Side-chain swaps in a nanobody designed against an AMP-binding enzyme

The target is an AMP-binding enzyme from Actinomycetes, possibly a single domain of it.

Target sequence: MVHLGRLDHQVKVRGYRVELGEIEAALRAHPGVVDAVVLAIPGDDGEVELVAACTGEVGDTDEVLTALSARLPAYMVPRTVAAFDLLPLNQNGKVDRKALGATLAGAVR

Starting nanobody (the binder), numbered sequentially along the chain: QVKLEESGGGLVQAGGSLRLSCAASERLFDDDVVAWFRQAPGAEREFVAVITIGSGSTYYADSVKGRFTISRDNAKVTVYLQMNNLKREDTAVYFCAVDTNDPAADLIIYLDYWGQGTQVTVSS

Predicted complex (target, then binder):
Amino acid sequence: MVHLGRLDHQVKVRGYRVELGEIEAALRAHPGVVDAVVLAIPGDDGEVELVAACTGEVGDTDEVLTALSARLPAYMVPRTVAAFDLLPLNQNGKVDRKALGATLAGAVR
Amino acid sequence: QVKLEESGGGLVQAGGSLRLSCAASERLFDDDVVAWFRQAPGAEREFVAVITIGSGSTYYADSVKGRFTISRDNAKVTVYLQMNNLKREDTAVYFCAVDTNDPAADLIIYLDYWGQGTQVTVSS
């Protein structure tokens, strides 16, 4: 089956192809979430990890993760969700994924 | 391959100021980002600040907001971290790192080049 639209946001996570936009859409459907971005970053074991950033009146981010776990297959659920007042934007007013990635980068394992 | 060199660290009294520099060996492009991180003894490395080279847009960790300012001088290929009103908890080795990956081609977000670090020690 051919995906319509952008395919540049598909990543391989533990052997599965994951469309980041599907996770973002699920996050934006959660009460209180205004915007959501999902990034793929290197994890401690050399495997890709998914991390999410949300804006809005999100409240308890663990509750957001719990709700996602009920809706999505386990391999699509982000490891963490971080709440932001504002996301970094590039010159075109789009989320600056590289700057956001730097804010979410953890200790090198 | 980009090489990064931090400088400007040292010993400073609480309430004082330091300016760190991160000099890159090669030209940086508009979509590149440069970030500062720090690592205190026994702690995990933590994000401090990031700047996007082309736009100059910045973002800061809450712990440094209002005290630290990241800036760049593209002609000198150098990024700065101005640190004011320093506190004991700011004591750490400070690293700069750059993400030079092509955002259209690279779906995995990572900082691909790191400096060696510069020590900042804030005395009480």
């Amino acid at each position: 089956m051919v995906h319509l639209g952008r395919l540049d946001h598909q990543v391989k996570v533990r052997g599965y192809r994951v469309e980041l936009g599907e996770i973002e859409a699920a996050l934006r459907a959660h009460p209180g979430v205004v915007d959501a971005v999902v990034l793929a970053i290197p994890g401690d074991d050399g495997e890709v990890e998914l991390v999410a950033a949300c804006t809005g009146e999100v409240g308890d981010t663990d509750e957001v993760l719990t709700a996602l776990s009920a809706r999505l297959p386990a391999y699509m659920v982000p490891r963490t969700v971080a709440a932001f007042d504002l996301l970094p934007l590039n010159q075109n007013g789009k989320v600056d994924r590289k700057a956001l990635g730097a804010t979410l980068a953890g200790a090198v394992r | 391959q980009v090489k990064l060199e931090e400088s400007g660290g040292g010993l400073v009294q609480a309430g004082g100021s330091l300016r760190l520099s991160c000099a890159a060996s090669e030209r940086l492009f508009d979509d590149d980002v440069v970030a500062w991180f720090r690592q205190a003894p026994g702690a995990e490395r933590e994000f401090v600040a990031v700047i996007t080279i082309g736009s100059g847009s910045t973002y800061y960790a809450d712990s440094v907001k209002g005290r630290f300012t990241i800036s760049r001088d593209n002609a000198k290929v150098t990024v700065y971290l101005q640190m004011n009103n320093l506190k004991r908890e700011d004591t750490a080795v400070y690293f700069c790192a750059v993400d030079t990956n092509d955002p259209a081609a690279d779906l995995i977000i990572y900082l691909d080049y790191w400096g060696q670090g510069t020590q900042v020690t804030v005395s009480s």

All structures and effects on binding described here are computed estimates, and none has been measured.

The first round puts leucine in place of the binder's Gly54 (CDR2), asparagine in place of Leu107 and leucine in place of Ile109 (both CDR3). For these swaps, predicted binding is far lower than for the starting design, which remains the baseline. Originally, the Gly54 backbone hydrogen-bonds to target Gln91, Leu107 lies against target His9, Gln10 and Val11, and Ile109 pairs backbone to backbone with target Ala40. The variant cannot be placed reliably, so no swap can be singled out.

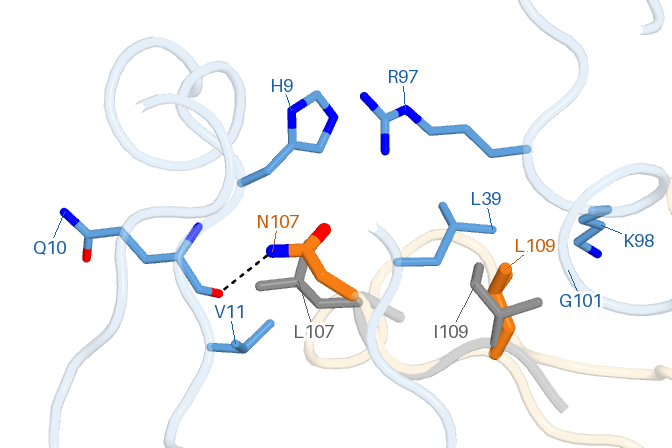
Leucine in place of Ile109 and asparagine in place of Leu107, with target His9 to Val11, Leu39 and Lys98; in the close-ups, old side chains are gray, new ones orange and target residues blue. In every panel, a dashed line is a polar contact in that particular model; the text counts only contacts that most of the models share.

The second round tries glutamate in place of the binder's Asp31 (CDR1) and threonine in place of Ser55 (CDR2). The binder ends up binding worse in the prediction. Both swaps are conservative: Glu31 keeps the backbone hydrogen bond to target Lys98, and Thr55 still rests against target Gln91. However, binder Val33 loses contact with target Ala99, which may reflect a small shift along the target's helix.

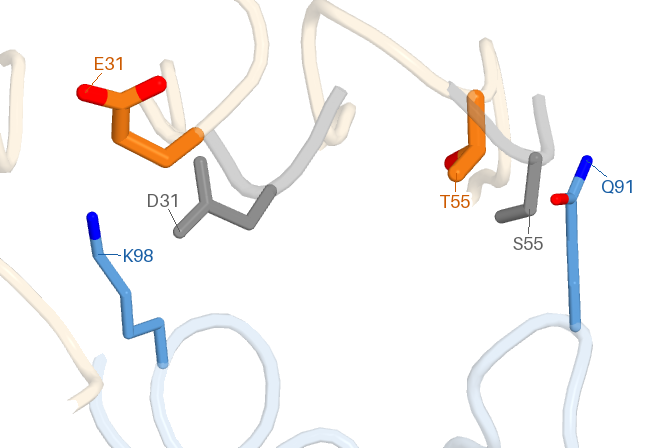
Glutamate in place of Asp31 and threonine in place of Ser55, with target Gln91 and Lys98.

The third round introduces leucine in place of the binder's Val50 (CDR2), alanine in place of Leu107 and glutamine in place of Tyr110 (CDR3). In this variant, the modelled interaction is greatly weakened, and no dependable binding arrangement emerges. In the baseline, Val50 meets the target helix at Ala99 and Ala102, and Tyr110 leans on target Pro42. Small alanines let a partner approach closely, so a longer side chain at position 50 may not fit, though the other swaps could also be responsible.

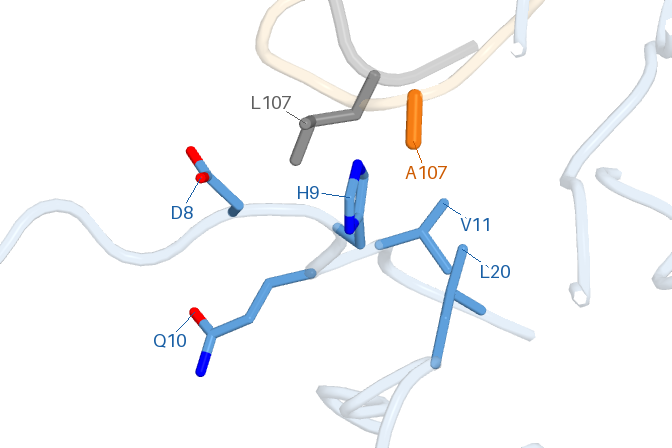
Alanine in place of Leu107, with target Asp8 to Val11 and Leu20.

The fourth round has asparagine in place of the binder's Thr52 (CDR2), serine in place of Ile108 (CDR3) and glutamine in place of Ile109. Predicted binding after these swaps is far worse than that of the baseline. Thr52 normally hydrogen-bonds to target Asp96, while Ile108 covers a nonpolar patch of target Ala40, Ile41, Pro42 and Val48. A small, polar serine would cover that patch poorly, but the variant's position is too uncertain to confirm this.

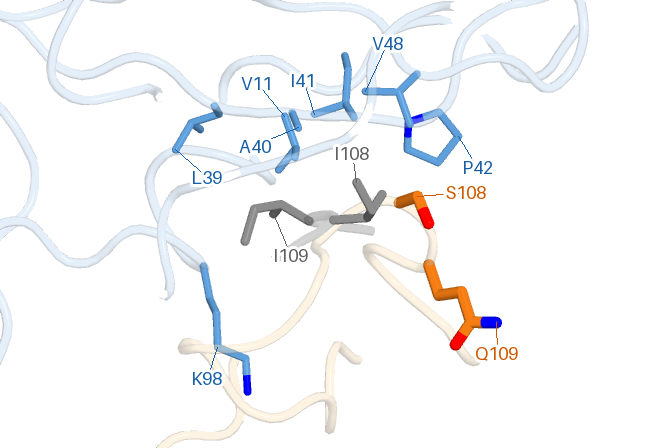
Serine in place of Ile108 and glutamine in place of Ile109, laid onto the earlier design's pose, with target Leu39 to Pro42, Val48 and Lys98.

The fifth round sets methionine in place of the binder's Val50 and tryptophan in place of Ser57, both in CDR2. Relative to the baseline, these make the nanobody a much poorer predicted binder, with no settled placement. Ser57 only grazes target Leu89, and Val50 already reaches the target helix. Both replacements add bulk, so crowding is a plausible cause.

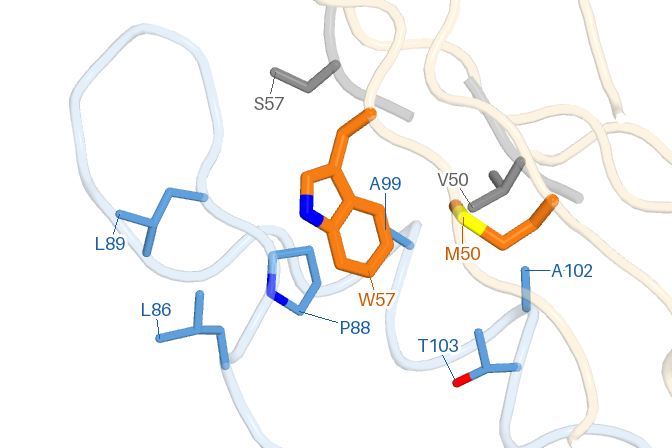
Methionine in place of Val50 and tryptophan in place of Ser57, with target Pro88, Leu89, Ala99 and Ala102.

The sixth round brings threonine in place of the binder's Asn101, valine in place of Ile109 and arginine in place of Tyr110, all in CDR3. For this set, predicted binding is higher, and the variant becomes the baseline. Thr101 retains the backbone hydrogen bond to target Lys98. Arg110 lies against target Pro42 as tyrosine did, presumably using the nonpolar part of its chain. Val109 keeps the backbone pairing with target Ala40 and adds contact with target Arg97. Valine is compact and suits an extended backbone, which may help, but the gain belongs to the three swaps together.

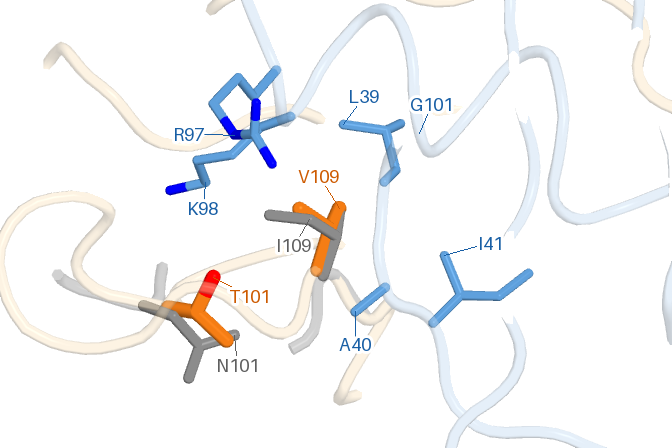
Valine in place of Ile109 and threonine in place of Asn101, with target Leu39 to Ile41, Arg97 and Lys98.

In the seventh round, the binder receives serine in place of Tyr59 (CDR2), alanine in place of Val109 and glutamine in place of Arg110. It ends up with much worse predicted binding and cannot be positioned with confidence. Tyr59 only brushes target Pro88 in this baseline, whereas Val109 and Arg110 lie along the target strand from Ala40 to Pro42. Alanine could still pair through its backbone, but it offers less surface and favors a strand less than valine does.

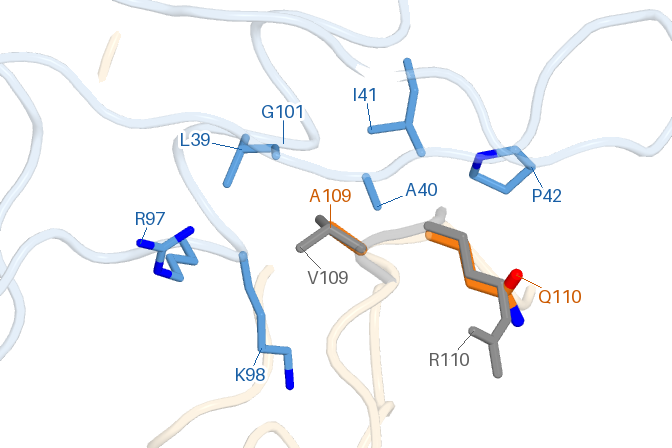
Alanine in place of Val109 and glutamine in place of Arg110, with target Leu39 to Pro42, Arg97 and Lys98.

The eighth round uses tyrosine in place of the binder's Thr100 (CDR3) and phenylalanine in place of Leu107. In this variant, the computed interaction is greatly weakened. Thr100 sits at the fringe of target Lys98, and Leu107 contacts target His9 to Val11. No trustworthy complex results, leaving it unclear how either aromatic ring would be accommodated.

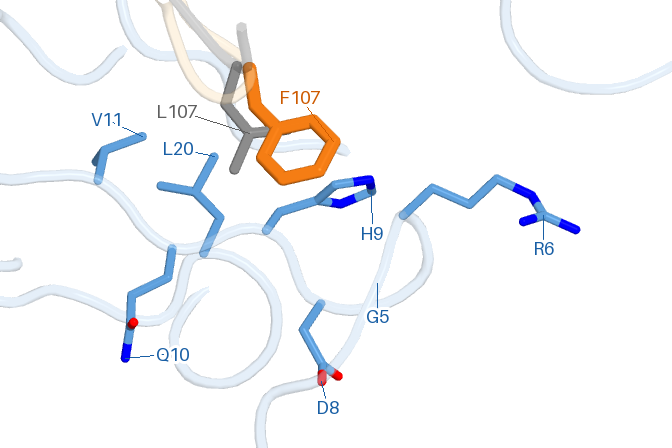
Phenylalanine in place of Leu107, with target Arg6, Asp8 to Val11 and Leu20.

The ninth round puts tyrosine in place of the binder's Asp32 (CDR1) and leucine in place of Ile108. Predicted binding after these swaps is worse than that of the baseline. Uncharged Tyr32 gives up the salt bridge to target Lys98 and finds no lasting contact. Leu108, branched differently from isoleucine, keeps target Ala40 and Val48 but loses Ile41 and Pro42. Binder Asp31 and Asp99 also lose their backbone hydrogen bonds to that lysine, and binder Glu44 parts from target Arg109. A new contact between binder Val109 and target Gly101 apparently does not compensate.

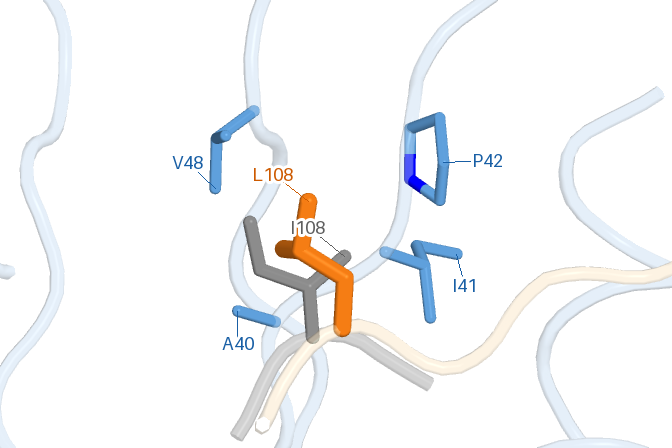
Leucine in place of Ile108, with target Ala40, Ile41, Pro42 and Val48.

The tenth round tries phenylalanine in place of the binder's Gly54 and isoleucine in place of Leu107. Relative to the baseline, these make the nanobody a far poorer predicted binder, without a well-defined placement. Gly54 now makes only glancing contact with target Gln91, but glycine permits backbone turns that other residues resist. Its replacement may distort CDR2, although the altered branching beside target His9 to Val11 could also contribute.

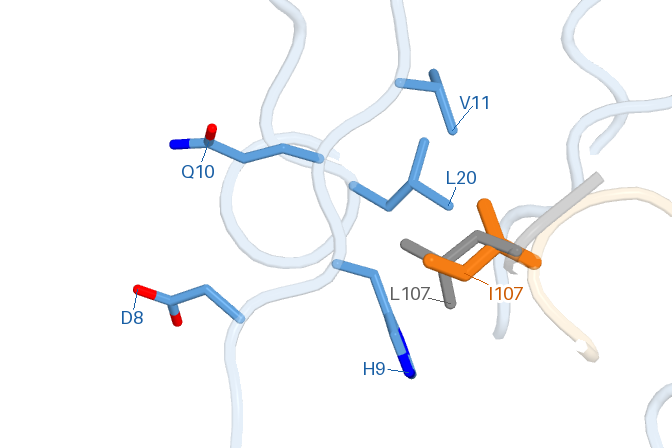
Isoleucine in place of Leu107, with target Asp8 to Val11 and Leu20.

The eleventh round combines asparagine in place of the binder's Tyr59, serine in place of Asp99 (CDR3) and phenylalanine in place of Leu107. For these swaps, predicted binding is about steady, and the baseline is retained. Ser99 still touches target Lys98 but loses the salt bridge and backbone hydrogen bond. Binder Asp31 gains a salt bridge to that lysine and binder Thr100 a backbone hydrogen bond, which may make up the loss. Asn59 skims target Phe84 and Thr103, while Phe107 meets target Asp8, His9 and Val11. Phenylalanine can thus be accommodated here, which casts suspicion on Tyr100 in the eighth round.

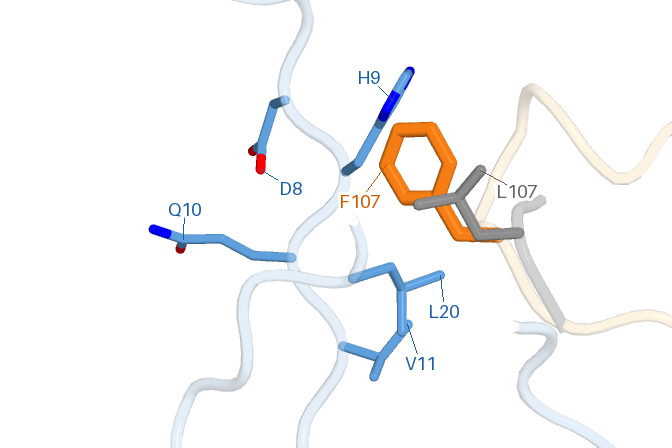
Phenylalanine in place of Leu107, with target Asp8 to Val11 and Leu20.

In the twelfth round, the binder takes asparagine in place of Asp31 and tryptophan in place of Ile108. It ends up binding far worse in the prediction. Asn31 keeps the backbone hydrogen bond to target Lys98, but binder Asp32 loses its salt bridge there. Trp108 reaches target Ile41, Pro42 and Val48 while missing Ala40. The binder's framework residues Phe37 and Glu44 lose target Ala105 and Arg109, respectively, suggesting that the large ring may tilt the binder.

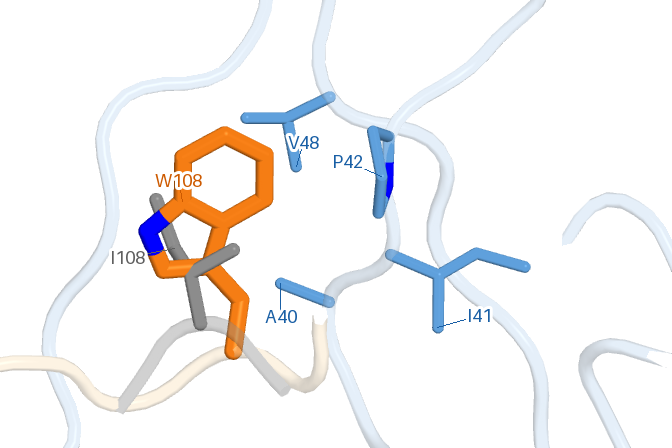
Tryptophan in place of Ile108, with target Ala40, Ile41, Pro42 and Val48.

The thirteenth round introduces arginine in place of the binder's Tyr59 and isoleucine in place of Leu111 (CDR3). In this variant, the predicted interaction is much weaker, and the binder's position is unresolved. Tyr59 lies near target Pro88 in a largely nonpolar loop, where a charge may be unwelcome. Leu111 rests on target Ala102, and isoleucine's different shape could disturb that fit.

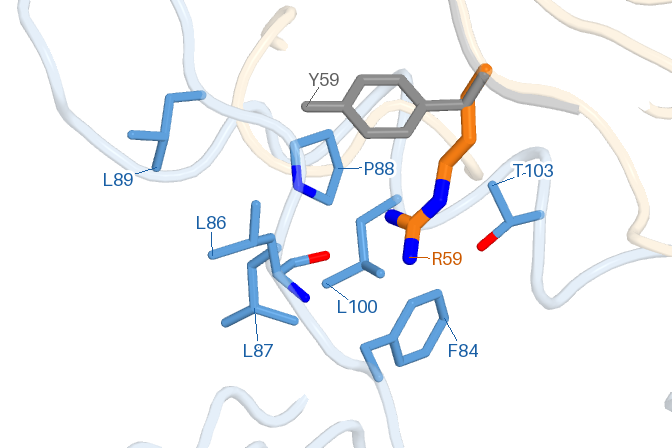
Arginine in place of Tyr59, laid onto the earlier design's pose, with target Phe84, Leu86 to Leu89 and Thr103.

The fourteenth round has serine in place of the binder's Gly54, leucine in place of Ile108 and leucine in place of Val109. Predicted binding after these swaps is far worse than that of the baseline. Local contacts do not explain this: Ser54 still grazes target Gln91, Leu108 covers the same patch as isoleucine, and Leu109 keeps its contacts while adding target Leu39 and Lys98. Binder Phe37 and Glu44 again lose target Ala105 and Arg109, so a poorer overall seating may outweigh the additions.

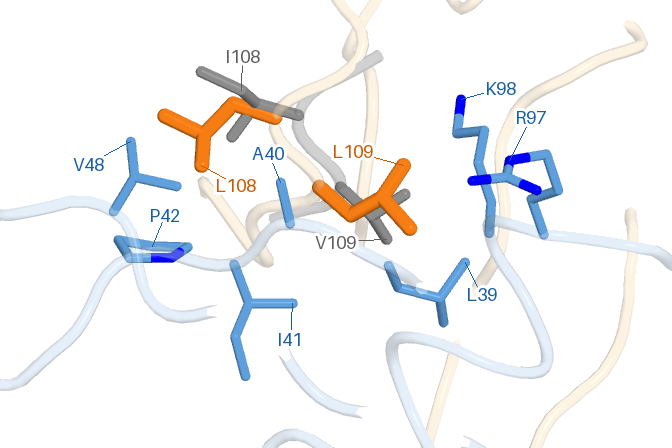
Leucine in place of both Ile108 and Val109, with target Leu39 to Pro42, Val48, Arg97 and Lys98.

The fifteenth round sets serine in place of the binder's Phe29 (CDR1) and glycine in place of Leu107. Relative to the baseline, these make the nanobody a better predicted binder, and both are carried forward. Neither residue at position 29 holds a steady target contact. Gly107 gives up leucine's contacts with target His9 to Val11, only skimming target Val11 and Ala40. Binder Tyr59 gains a hydrogen bond to the backbone of target Leu86, binder Val109 shifts from target Arg97 to Lys98, and the salt bridge of binder Asp32 disappears. Since alanine at 107 appeared in a much weaker variant, glycine's backbone freedom may matter more than its size, though Ser29 could also contribute.

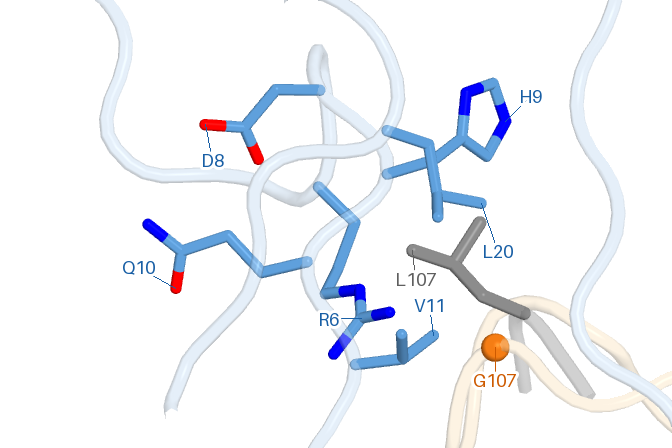
Glycine in place of Leu107, with target Arg6, Asp8 to Val11 and Leu20.

The sixteenth round uses tryptophan in place of the binder's Ile53 (CDR2) and aspartate in place of Thr100. For these swaps, predicted binding is lower. Position 53 has no lasting target contact before or after, and Asp100, despite its complementary charge, stays at the fringe of target Lys98. Binder Asp32 regains its salt bridge to that lysine, while binder Val109 loses contact with it. These changes do not clearly explain the decline.

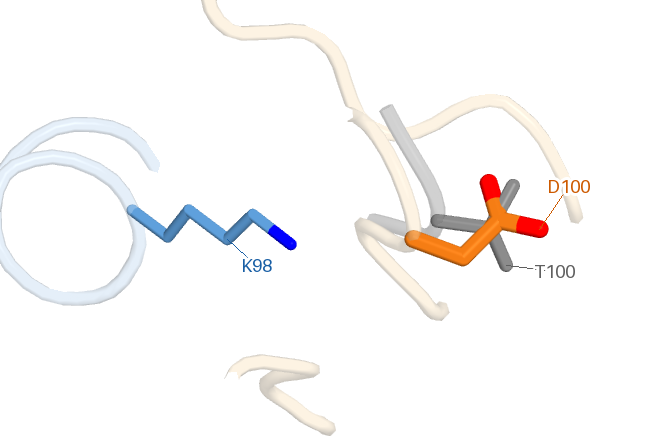
Aspartate in place of Thr100, with target Lys98.

The best design overall comes from the fifteenth round and carries Ser29, Thr101, Gly107, Val109 and Arg110. It is predicted to bind far better than the starting nanobody, with moderate confidence in the modelled interface.

Final sequence: QVKLEESGGGLVQAGGSLRLSCAASERLSDDDVVAWFRQAPGAEREFVAVITIGSGSTYYADSVKGRFTISRDNAKVTVYLQMNNLKREDTAVYFCAVDTTDPAADGIVRLDYWGQGTQVTVSS

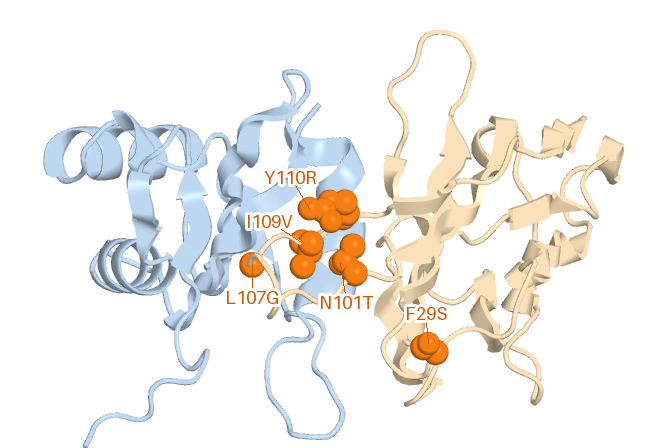
The whole final complex, with the target pale blue, the binder pale orange and side chains that differ from the start as orange spheres.

The predictions favor a binder that surrounds target Lys98 with backbone hydrogen bonds, here from positions 31, 99 and 101, and supplies a nearby carboxylate, here Asp99. Further acidic residues bring no evident benefit. The rest of that target helix, from Ala99 to Ala105, is covered by the binder's nonpolar Val33, Phe37, Phe47, Val50 and Leu111. Binder Thr52 hydrogen-bonds to target Asp96, and binder Tyr59 lies against target Phe84, Pro88 and Thr103 while hydrogen-bonding to the Leu86 backbone.

Along the target strand from Leu39 to Pro42, the predictions favor isoleucine at binder position 108, a compact valine at 109 paired with the target backbone, and a long side chain such as arginine at 110, preceded by a flexible glycine at 107. They disfavor replacing the binder's Gly54 or Ile108, enlarging Val50, and placing leucine at 109 or glutamine at 110. Because every swap is made alongside others, these preferences remain inferences from combinations.